Student: What surface does this minibinder cover on its target, a DUF7437 domain-containing protein from Halobacteria?

Target: MAYAPPHTSSEAEEKREEFFTIHELLHRPELAVFYTDMLLNSPTTVGESVERVDLSSSAAHNYAKTLQQLGAAEQLDEKRNRAILWEATPVGGVWNGAEPIGPVMIAVYGAIELDEDIELFVERHGKAKLGSAIAQTVEYLRGNTSRRGAADALDVPAVEGIAITQALEKIVYLLKDRDPSIPASEFDVSLPDRALDEAPYMHE

Starting binder: NLFKEFFENGGPVDPDEFIKKLRALYKKEKKKRGKDFTFQDYVDEQAEKNLPPEDRELFKMMVTLFDEIFFN

Modelled complex:
């Protein structure tokens, strides 16, 4: 019977590898956007992703290879329309803490330059408060706080807290079942289909 | 010990708490060392003092990332 202690070099090695993947995804917004699109639409071809995301075909193929090298995506043994199918792997959830580090954070970082409310919030309050805003948005969608309660917890003006939670809730809702850093729980708030159509990453 | 936990777990168990503790220790040391003593100076010294050479760069990268995520 083989035994491996639970906190040996194997588990620590996985955290180190995950760290490098997260590091790259949080610092490269276009890669983060491509990863998020693949994660939401897996399995997908790179060509299908190009139709959903404003990227050149050569950039998208390079990003797919980069994700594969990072362990964040893999090629499947299947094809669609003569192109290889890809599947993104959820990353994160390997660290404890009040603020989730995973696919939602990656998607939000990728969306900073895509969403006016997110961009302005970061400009005024910094990335650390953006991480706190993600956590508050999760609690809002779980029914544990209101939009105004989230603004109060963030210590920002109410209008800014409402704007950021509105911008983030769509991303959180899309990724809630694919983010290992967000504990499984019933979300108490549903979004209308129209609101989801206007979210970043909802380009079909 | 921050460094033992770092080694045994492949990084901090709670990155937010880790950065807050590290920043608090830096502020205490800055009072002794003066205005020109930066957080990066502190991190560099702690890595050199407490970690073997092969782990110092990883530690610094993790501190930089988590400081960006949780402190900035």
């Amino acid at each position: 019977m083989a035994y491996a202690p639970p906190h040996t070099s194997s588990e620590a090695e996985e955290k180190r590898e995950e760290f490098f993947t997260i590091h790259e995804l949080l610092h490269r917004p276009e890669l983060a956007v491509f990863y998020t699109d693949m994660l939401l639409n897996s399995p997908t071809t790179v060509g299908e992703s190009v139709e959903r995301v404003d990227l050149s075909s050569s950039a998208a193929h390079n990003y797919a290879k980069t994700l594969q090298q990072l362990g964040a995506a893999e090629q499947l043994d299947e094809k669609r329309n003569r192109a290889i199918l890809w599947e993104a792997t959820p990353v994160g959830g390997v660290w404890n803490g009040a603020e989730p580090i995973g696919p939602v954070m990656i998607a939000v970082y990728g969306a900073i330059e895509l969403d006016e409310d997110i961009e302005l919030f970061v400009e005024r309050h910094g990335k650390a408060k953006l991480g706190s805003a993600i956590a508050q948005t999760v609690e809002y969608l779980r029914g544990n706080t209101s939009r105004r309660g989230a603004a109060d917890a963030l210590d920002v003006p109410a209008v800014e807290g409402i704007a950021i939670t509105q911008a983030l809730e769509k991303i959180v809702y899309l990724l809630k079942d694919r983010d290992p850093s967000i504990p499984a729980s019933e979300f108490d708030v549903s979004l209308p289909d129209r609101a989801l159509d206007e979210a970043p990453y909802m380009h079909e | 010990n921050l460094f033992k936990e770092f080694f045994e777990n492949g990084g901090p168990v709670d990155p937010d708490e880790f950065i807050k503790k590290l920043r608090a220790l830096y502020k205490k040391e800055k009072k002794k060392r003066g205005k020109d003593f930066t957080f990066q100076d502190y991190v560099d010294e702690q890595a050199e003092k407490n970690l073997p050479p092969e782990d110092r760069e990883l530690f610094k990268m993790m501190v930089t990332l988590f400081d960006e995520i949780f402190f900035n």

Tutor: It covers a helical face carrying the target's F19, F20, H23 and L26, and a neighbouring stretch from W95 to M105. The binder's helix 4 supplies most of the packing, while the region around its V13 and P15 meets the target's W95 and N96. All structures and outcomes here are computed, with no experimental test behind them.

Student: What happens with the binder mutations E68Q, F70P and N72Q?

Tutor: The predicted effect is strongly negative, and no reliable binding pose emerges. In the baseline, our best design so far, E68 forms a hydrogen bond with the target's H27 and a salt bridge with K127. Binder F70 rests against target E99 and I101, while the terminal N72 has little contact. Glutamine removes E68's charge and proline may disrupt helix 4, but their effects cannot be separated.

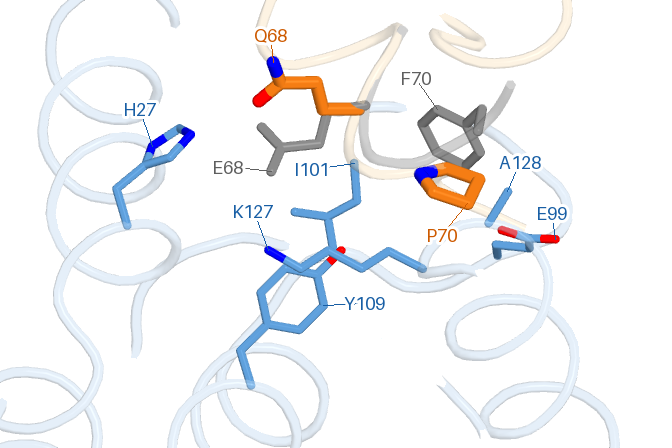
F70P and E68Q are overlaid on the baseline pose near target H27, E99, I101 and K127, with old side chains gray, new ones orange and target residues blue. The close-ups each come from a single predicted structure, whose polar contacts are dashed; the text goes by what most predictions agree on, which may be fewer bonds.

Student: How about E8V, G10W and I69W?

Tutor: These are expected to reduce affinity sharply, leaving the pose uncertain. The binder's E8, in helix 1, and G10, in a loop, only graze the target, whereas I69 in helix 4 packs against target L26 and M105. Tryptophan could crowd either site, and replacing glycine also restricts the loop.

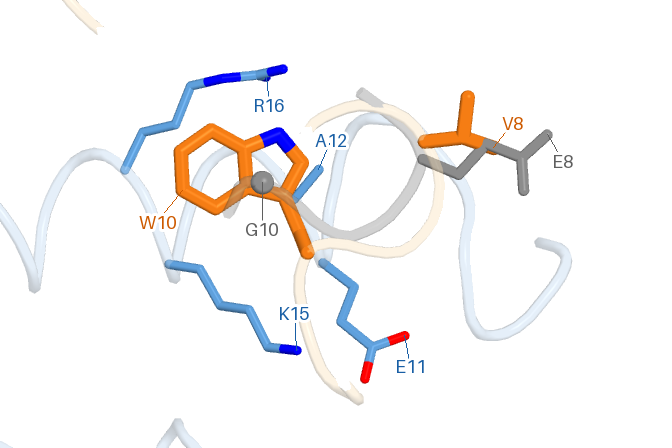
G10W and E8V are overlaid on the baseline pose beside target A12, K15 and R16.

Student: And N9S, L58N and F71Y?

Tutor: The predicted effect is very negative, with no dependable pose. Binder N9 and F71 are peripheral, but L58 in helix 4 lies against the target's R16, F19 and F20. Putting a polar amide against those aromatic rings is a plausible cause, though it is not tested alone.

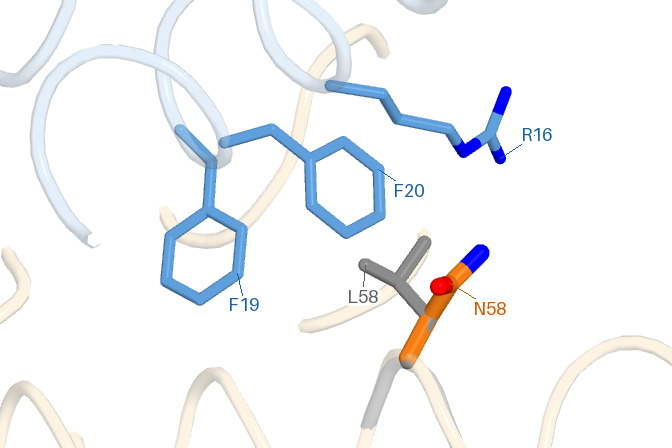
L58N is overlaid on the baseline pose next to target R16, F19 and F20.

Student: What do G10W, D14L and E68W do?

Tutor: They are expected to reduce affinity greatly, and the binder cannot be placed with confidence. Its loop residue D14 normally touches target N96, a polar neighbour with little to offer leucine. E68W gives up the charge that pairs with target K127, and G10W again puts bulk in the loop.

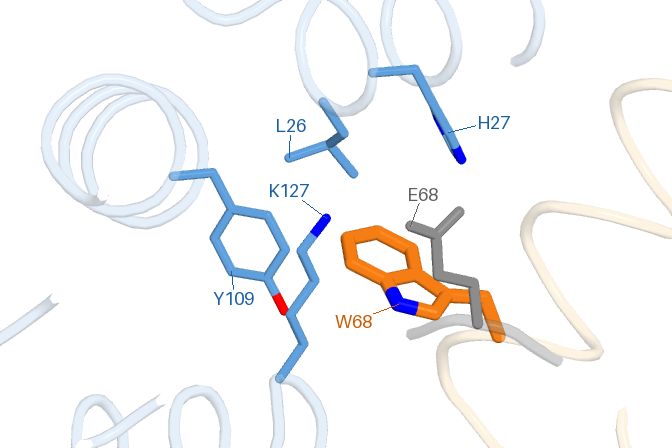
E68W is shown with target L26, H27, Y109 and K127.

Student: What about F7R, L65F and F70M?

Tutor: The predicted effect is positive, so this candidate becomes the baseline. In helix 4, L65 contacts target F19 and H23, and phenylalanine extends that reach to L26 and H27. Binder M70 keeps its predecessor's contacts with target E99 and I101. In helix 1, F7 brushes target R16, while arginine finds no steady partner. Binder I69 loses touch with target M105. Broader packing at 65 may help, but all three mutations carry forward together.

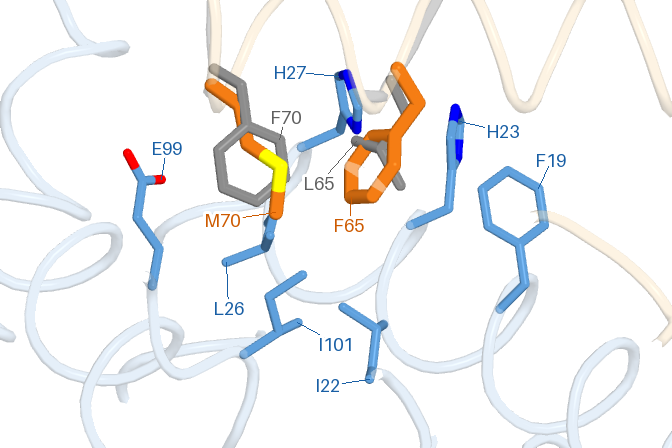
L65F and F70M are shown among target F19, H23, L26, H27, E99 and I101.

Student: Suppose we add P15F and M62Q?

Tutor: That pair is expected to enhance affinity, and both join the baseline. In helix 2, F15 packs against target W95 as proline does, and adds a backbone hydrogen bond with N96. Unlike proline, it has a backbone NH to donate, which may explain the gain. In helix 4, Q62 retains methionine's contact with target F19 but drops R16. Binder D16 now meets target G97, and target I101 trades binder F66 and M70 for F65.

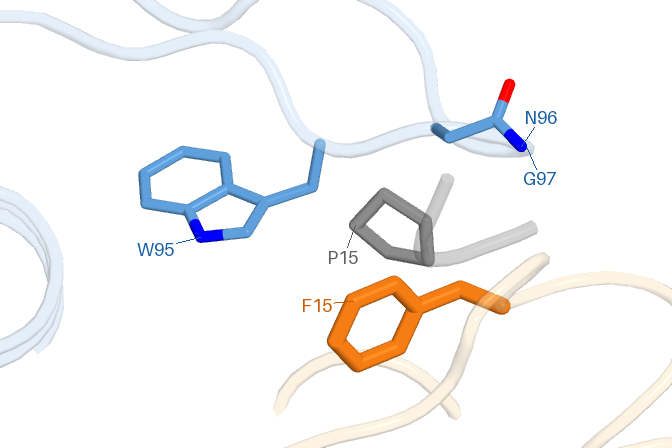
P15F is shown beside target W95, N96 and G97.

Student: How do F15N, F65I and F66V fare?

Tutor: Their predicted effect is heavily negative, and the pose becomes unreliable. Three aromatic rings disappear at once: F15 against target W95, F65 along the face from target F19 to H27, and F66 against target F19, W95 and A98. The smaller replacements probably leave too much unfilled, though no single one can be blamed.

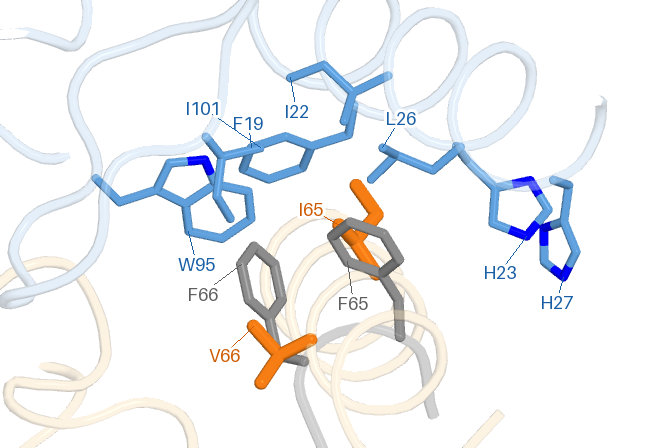
F65I and F66V are shown with target F19, H23, L26, H27, W95 and I101.

Student: And D16R, L58Q and I69L?

Tutor: This candidate is expected to reduce affinity, so the baseline stands. The new binder arginine still contacts target G97, and Q58 still meets target R16 and F19, although its amide is a poorer chemical match for the ring. Where I69 packs against target M105, leucine only skims that area. Binder E68 also loses packing against target K127. A looser end of helix 4 may contribute.

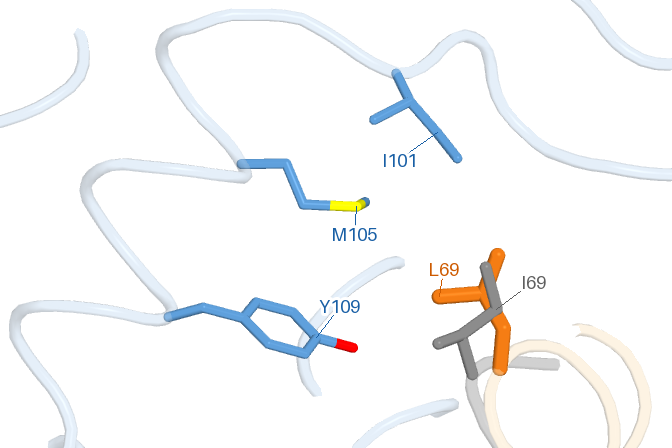
I69L is shown near target I101, M105 and Y109.

Student: What comes of M61Q with I69E?

Tutor: A large negative effect is predicted, with no trustworthy pose. Both sit in helix 4, where M61 nestles against target F19, F20 and H23, and I69 against M105. An amide and a carboxylate are costly to shield from water, so these nonpolar contacts probably suit them poorly.

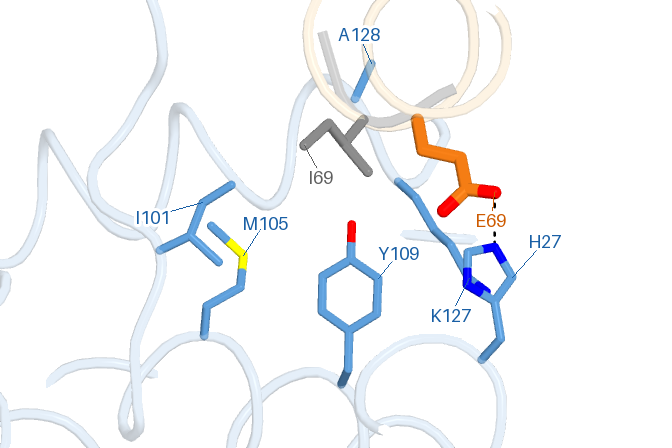
I69E is shown with target H27, I101, M105, Y109 and K127.

Student: What about G11E, V13S and F65V?

Tutor: Together they are expected to enhance affinity, and they form the new baseline. Loop residue G11 has no steady contact, but glutamate there makes a salt bridge with target K15. Binder S13 keeps valine's backbone hydrogen bond to target N96. V65 holds target F19 and H23 and gains I22, while giving up L26, H27 and I101. Binder G10, E57 and L58 gain contacts with target K15, R16 and A12 respectively, though packing of binder E68 on target K127 and of I69 on M105 is lost.

Student: So position 65 doesn't need a ring?

Tutor: Apparently not in this setting. The new polar contacts may make up for the smaller side chain.

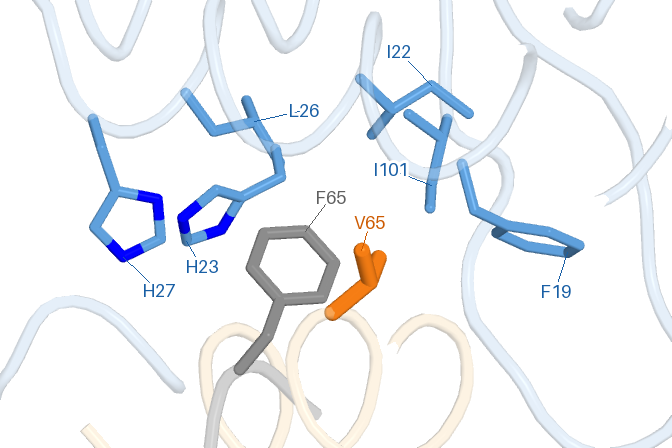
F65V is shown among target F19, I22, H23, L26, H27 and I101.

Student: What if we introduce E11G, D14P and D16S?

Tutor: The predicted effect is strongly negative, and the pose shifts. Glycine removes the salt bridge with target K15. Binder position 14 stays peripheral, but S16 loses aspartate's packing and backbone hydrogen bond with target G97. Binder G10 and S13 lose their hydrogen bonds too, and F15 moves from target W95 toward G97 and A98. This suggests the loop's contacts depend on one another.

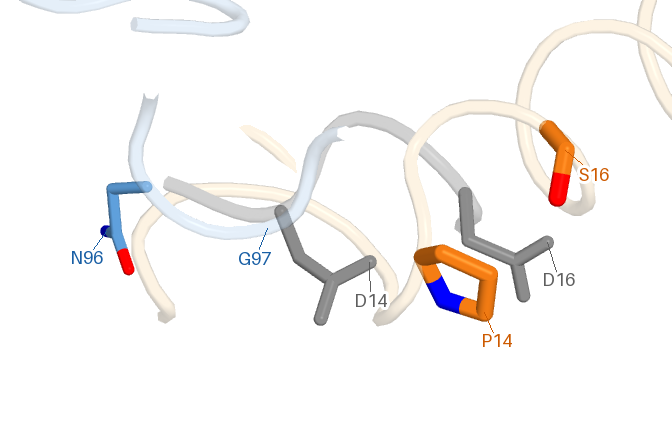
D16S and D14P are shown next to target N96 and G97.

Student: How about E57W, T64L and V65S?

Tutor: Expect these helix 4 mutations to reduce affinity substantially, with no convincing pose. Tryptophan replaces an acid that lies against the target's positive R16, and serine removes nonpolar bulk from target F19, I22 and H23. Either could hurt, while binder T64 only grazes target H23.

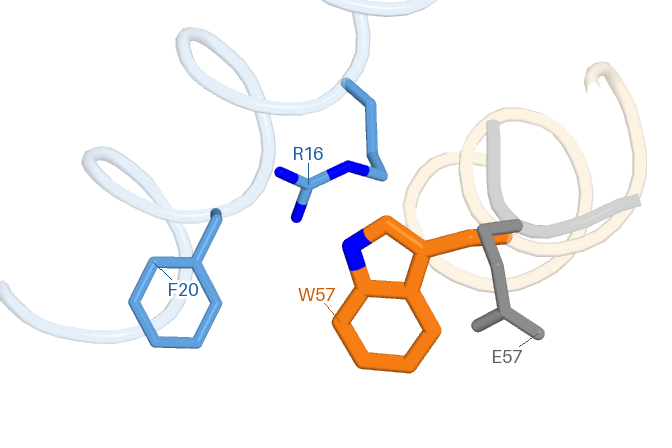
E57W is overlaid on the baseline pose beside target R16 and F20.

Student: And M61L, F66Y and M70Q?

Tutor: The predicted effect is severely negative. Binder L61 keeps target F20 and gains R16, but loses methionine's contacts with F19 and H23. Y66 retains only target W95, letting go of F19, A98 and I101. Position 70 stays marginal, near target A128. The binder's loop makes new hydrogen bonds to target N96, while those from G10, S13 and D16 vanish. Leucine's branching and tyrosine's hydroxyl may both fit poorly around target F19.

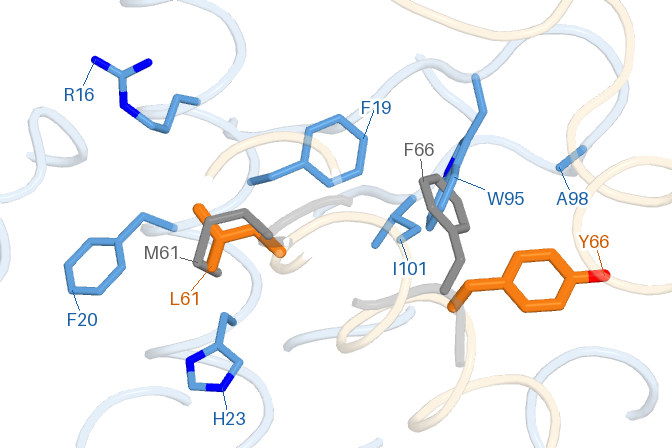
M61L and F66Y are shown with target R16, F19, F20, H23, W95, A98 and I101.

Student: What do E57A, F66Y and E68W give?

Tutor: They are expected to reduce affinity by a wide margin, and the pose is unresolved. The binder loses the acids facing target R16 and K127, and again places a hydroxyl in the nonpolar surroundings of its F66. F66Y and E68W each recur in unfavorable candidates, though never alone.

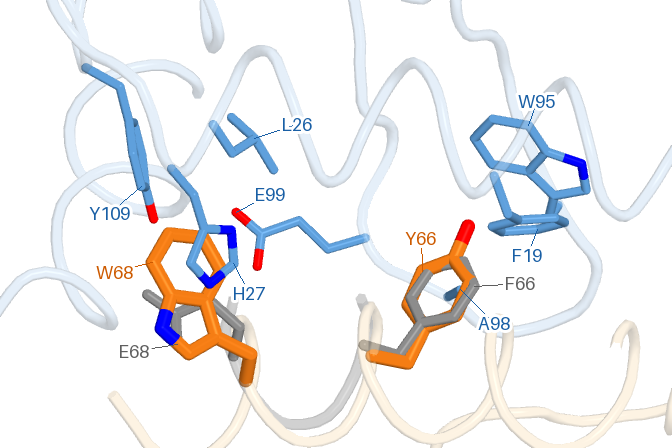
F66Y and E68W are shown near target F19, L26, H27, W95 and A98.

Student: What about D14H, Q62R and N72E?

Tutor: Here the predicted effect is strongly negative, without a credible pose. In the baseline, D14 lightly touches target N96 and G97, Q62 rests on target F19, and N72 makes a backbone hydrogen bond with target K127. Arginine at 62 might be repelled by target R16, but these contacts do not settle the cause.

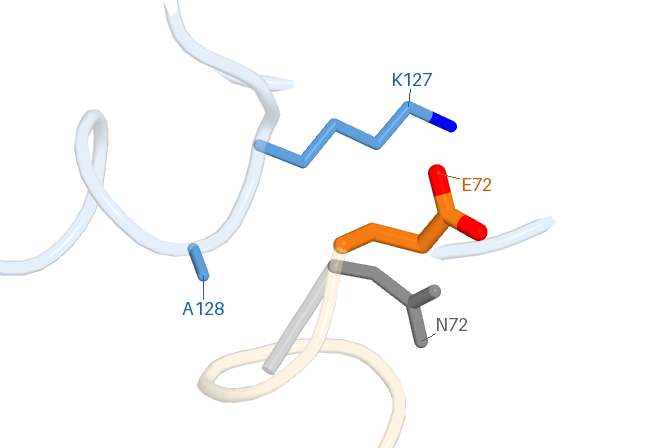
N72E is shown beside target K127 and A128.

Student: Which design comes out best overall?

Tutor: The one carrying F7R, G11E, V13S, P15F, M62Q, L65V and F70M. Its predicted affinity is far better than the starting binder's, and its interface is modelled with confidence.

Final binder: NLFKEFRENGEPSDFDEFIKKLRALYKKEKKKRGKDFTFQDYVDEQAEKNLPPEDRELFKMQVTVFDEIMFN

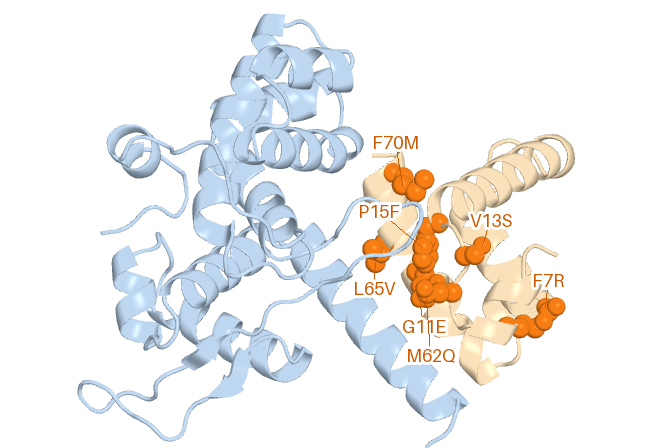
The final complex shows the target in pale blue and the binder in pale orange, with side chains that differ from the start as orange spheres.

Student: So what does this target want from a binder?

Tutor: The predictions favor a nonpolar helix 4 face around the target's F19: leucine at binder position 58, methionine at 61, a hydrophobic residue such as valine at 65 and phenylalanine at 66, with isoleucine at 69 toward target I101. Glutamine is accommodated at 62. Around that core, they favor binder acids at 11, 57 and 68, facing target K15, R16 and K127. They also favor phenylalanine at 15 against target W95, with the surrounding backbone hydrogen-bonded to target N96 and G97.

They disfavor polar substitutions at the nonpolar core positions, tyrosine at 66, tryptophan at 10, 57, 68 or 69, and proline at 14 or 70. Since every candidate combines mutations, each single preference remains an inference.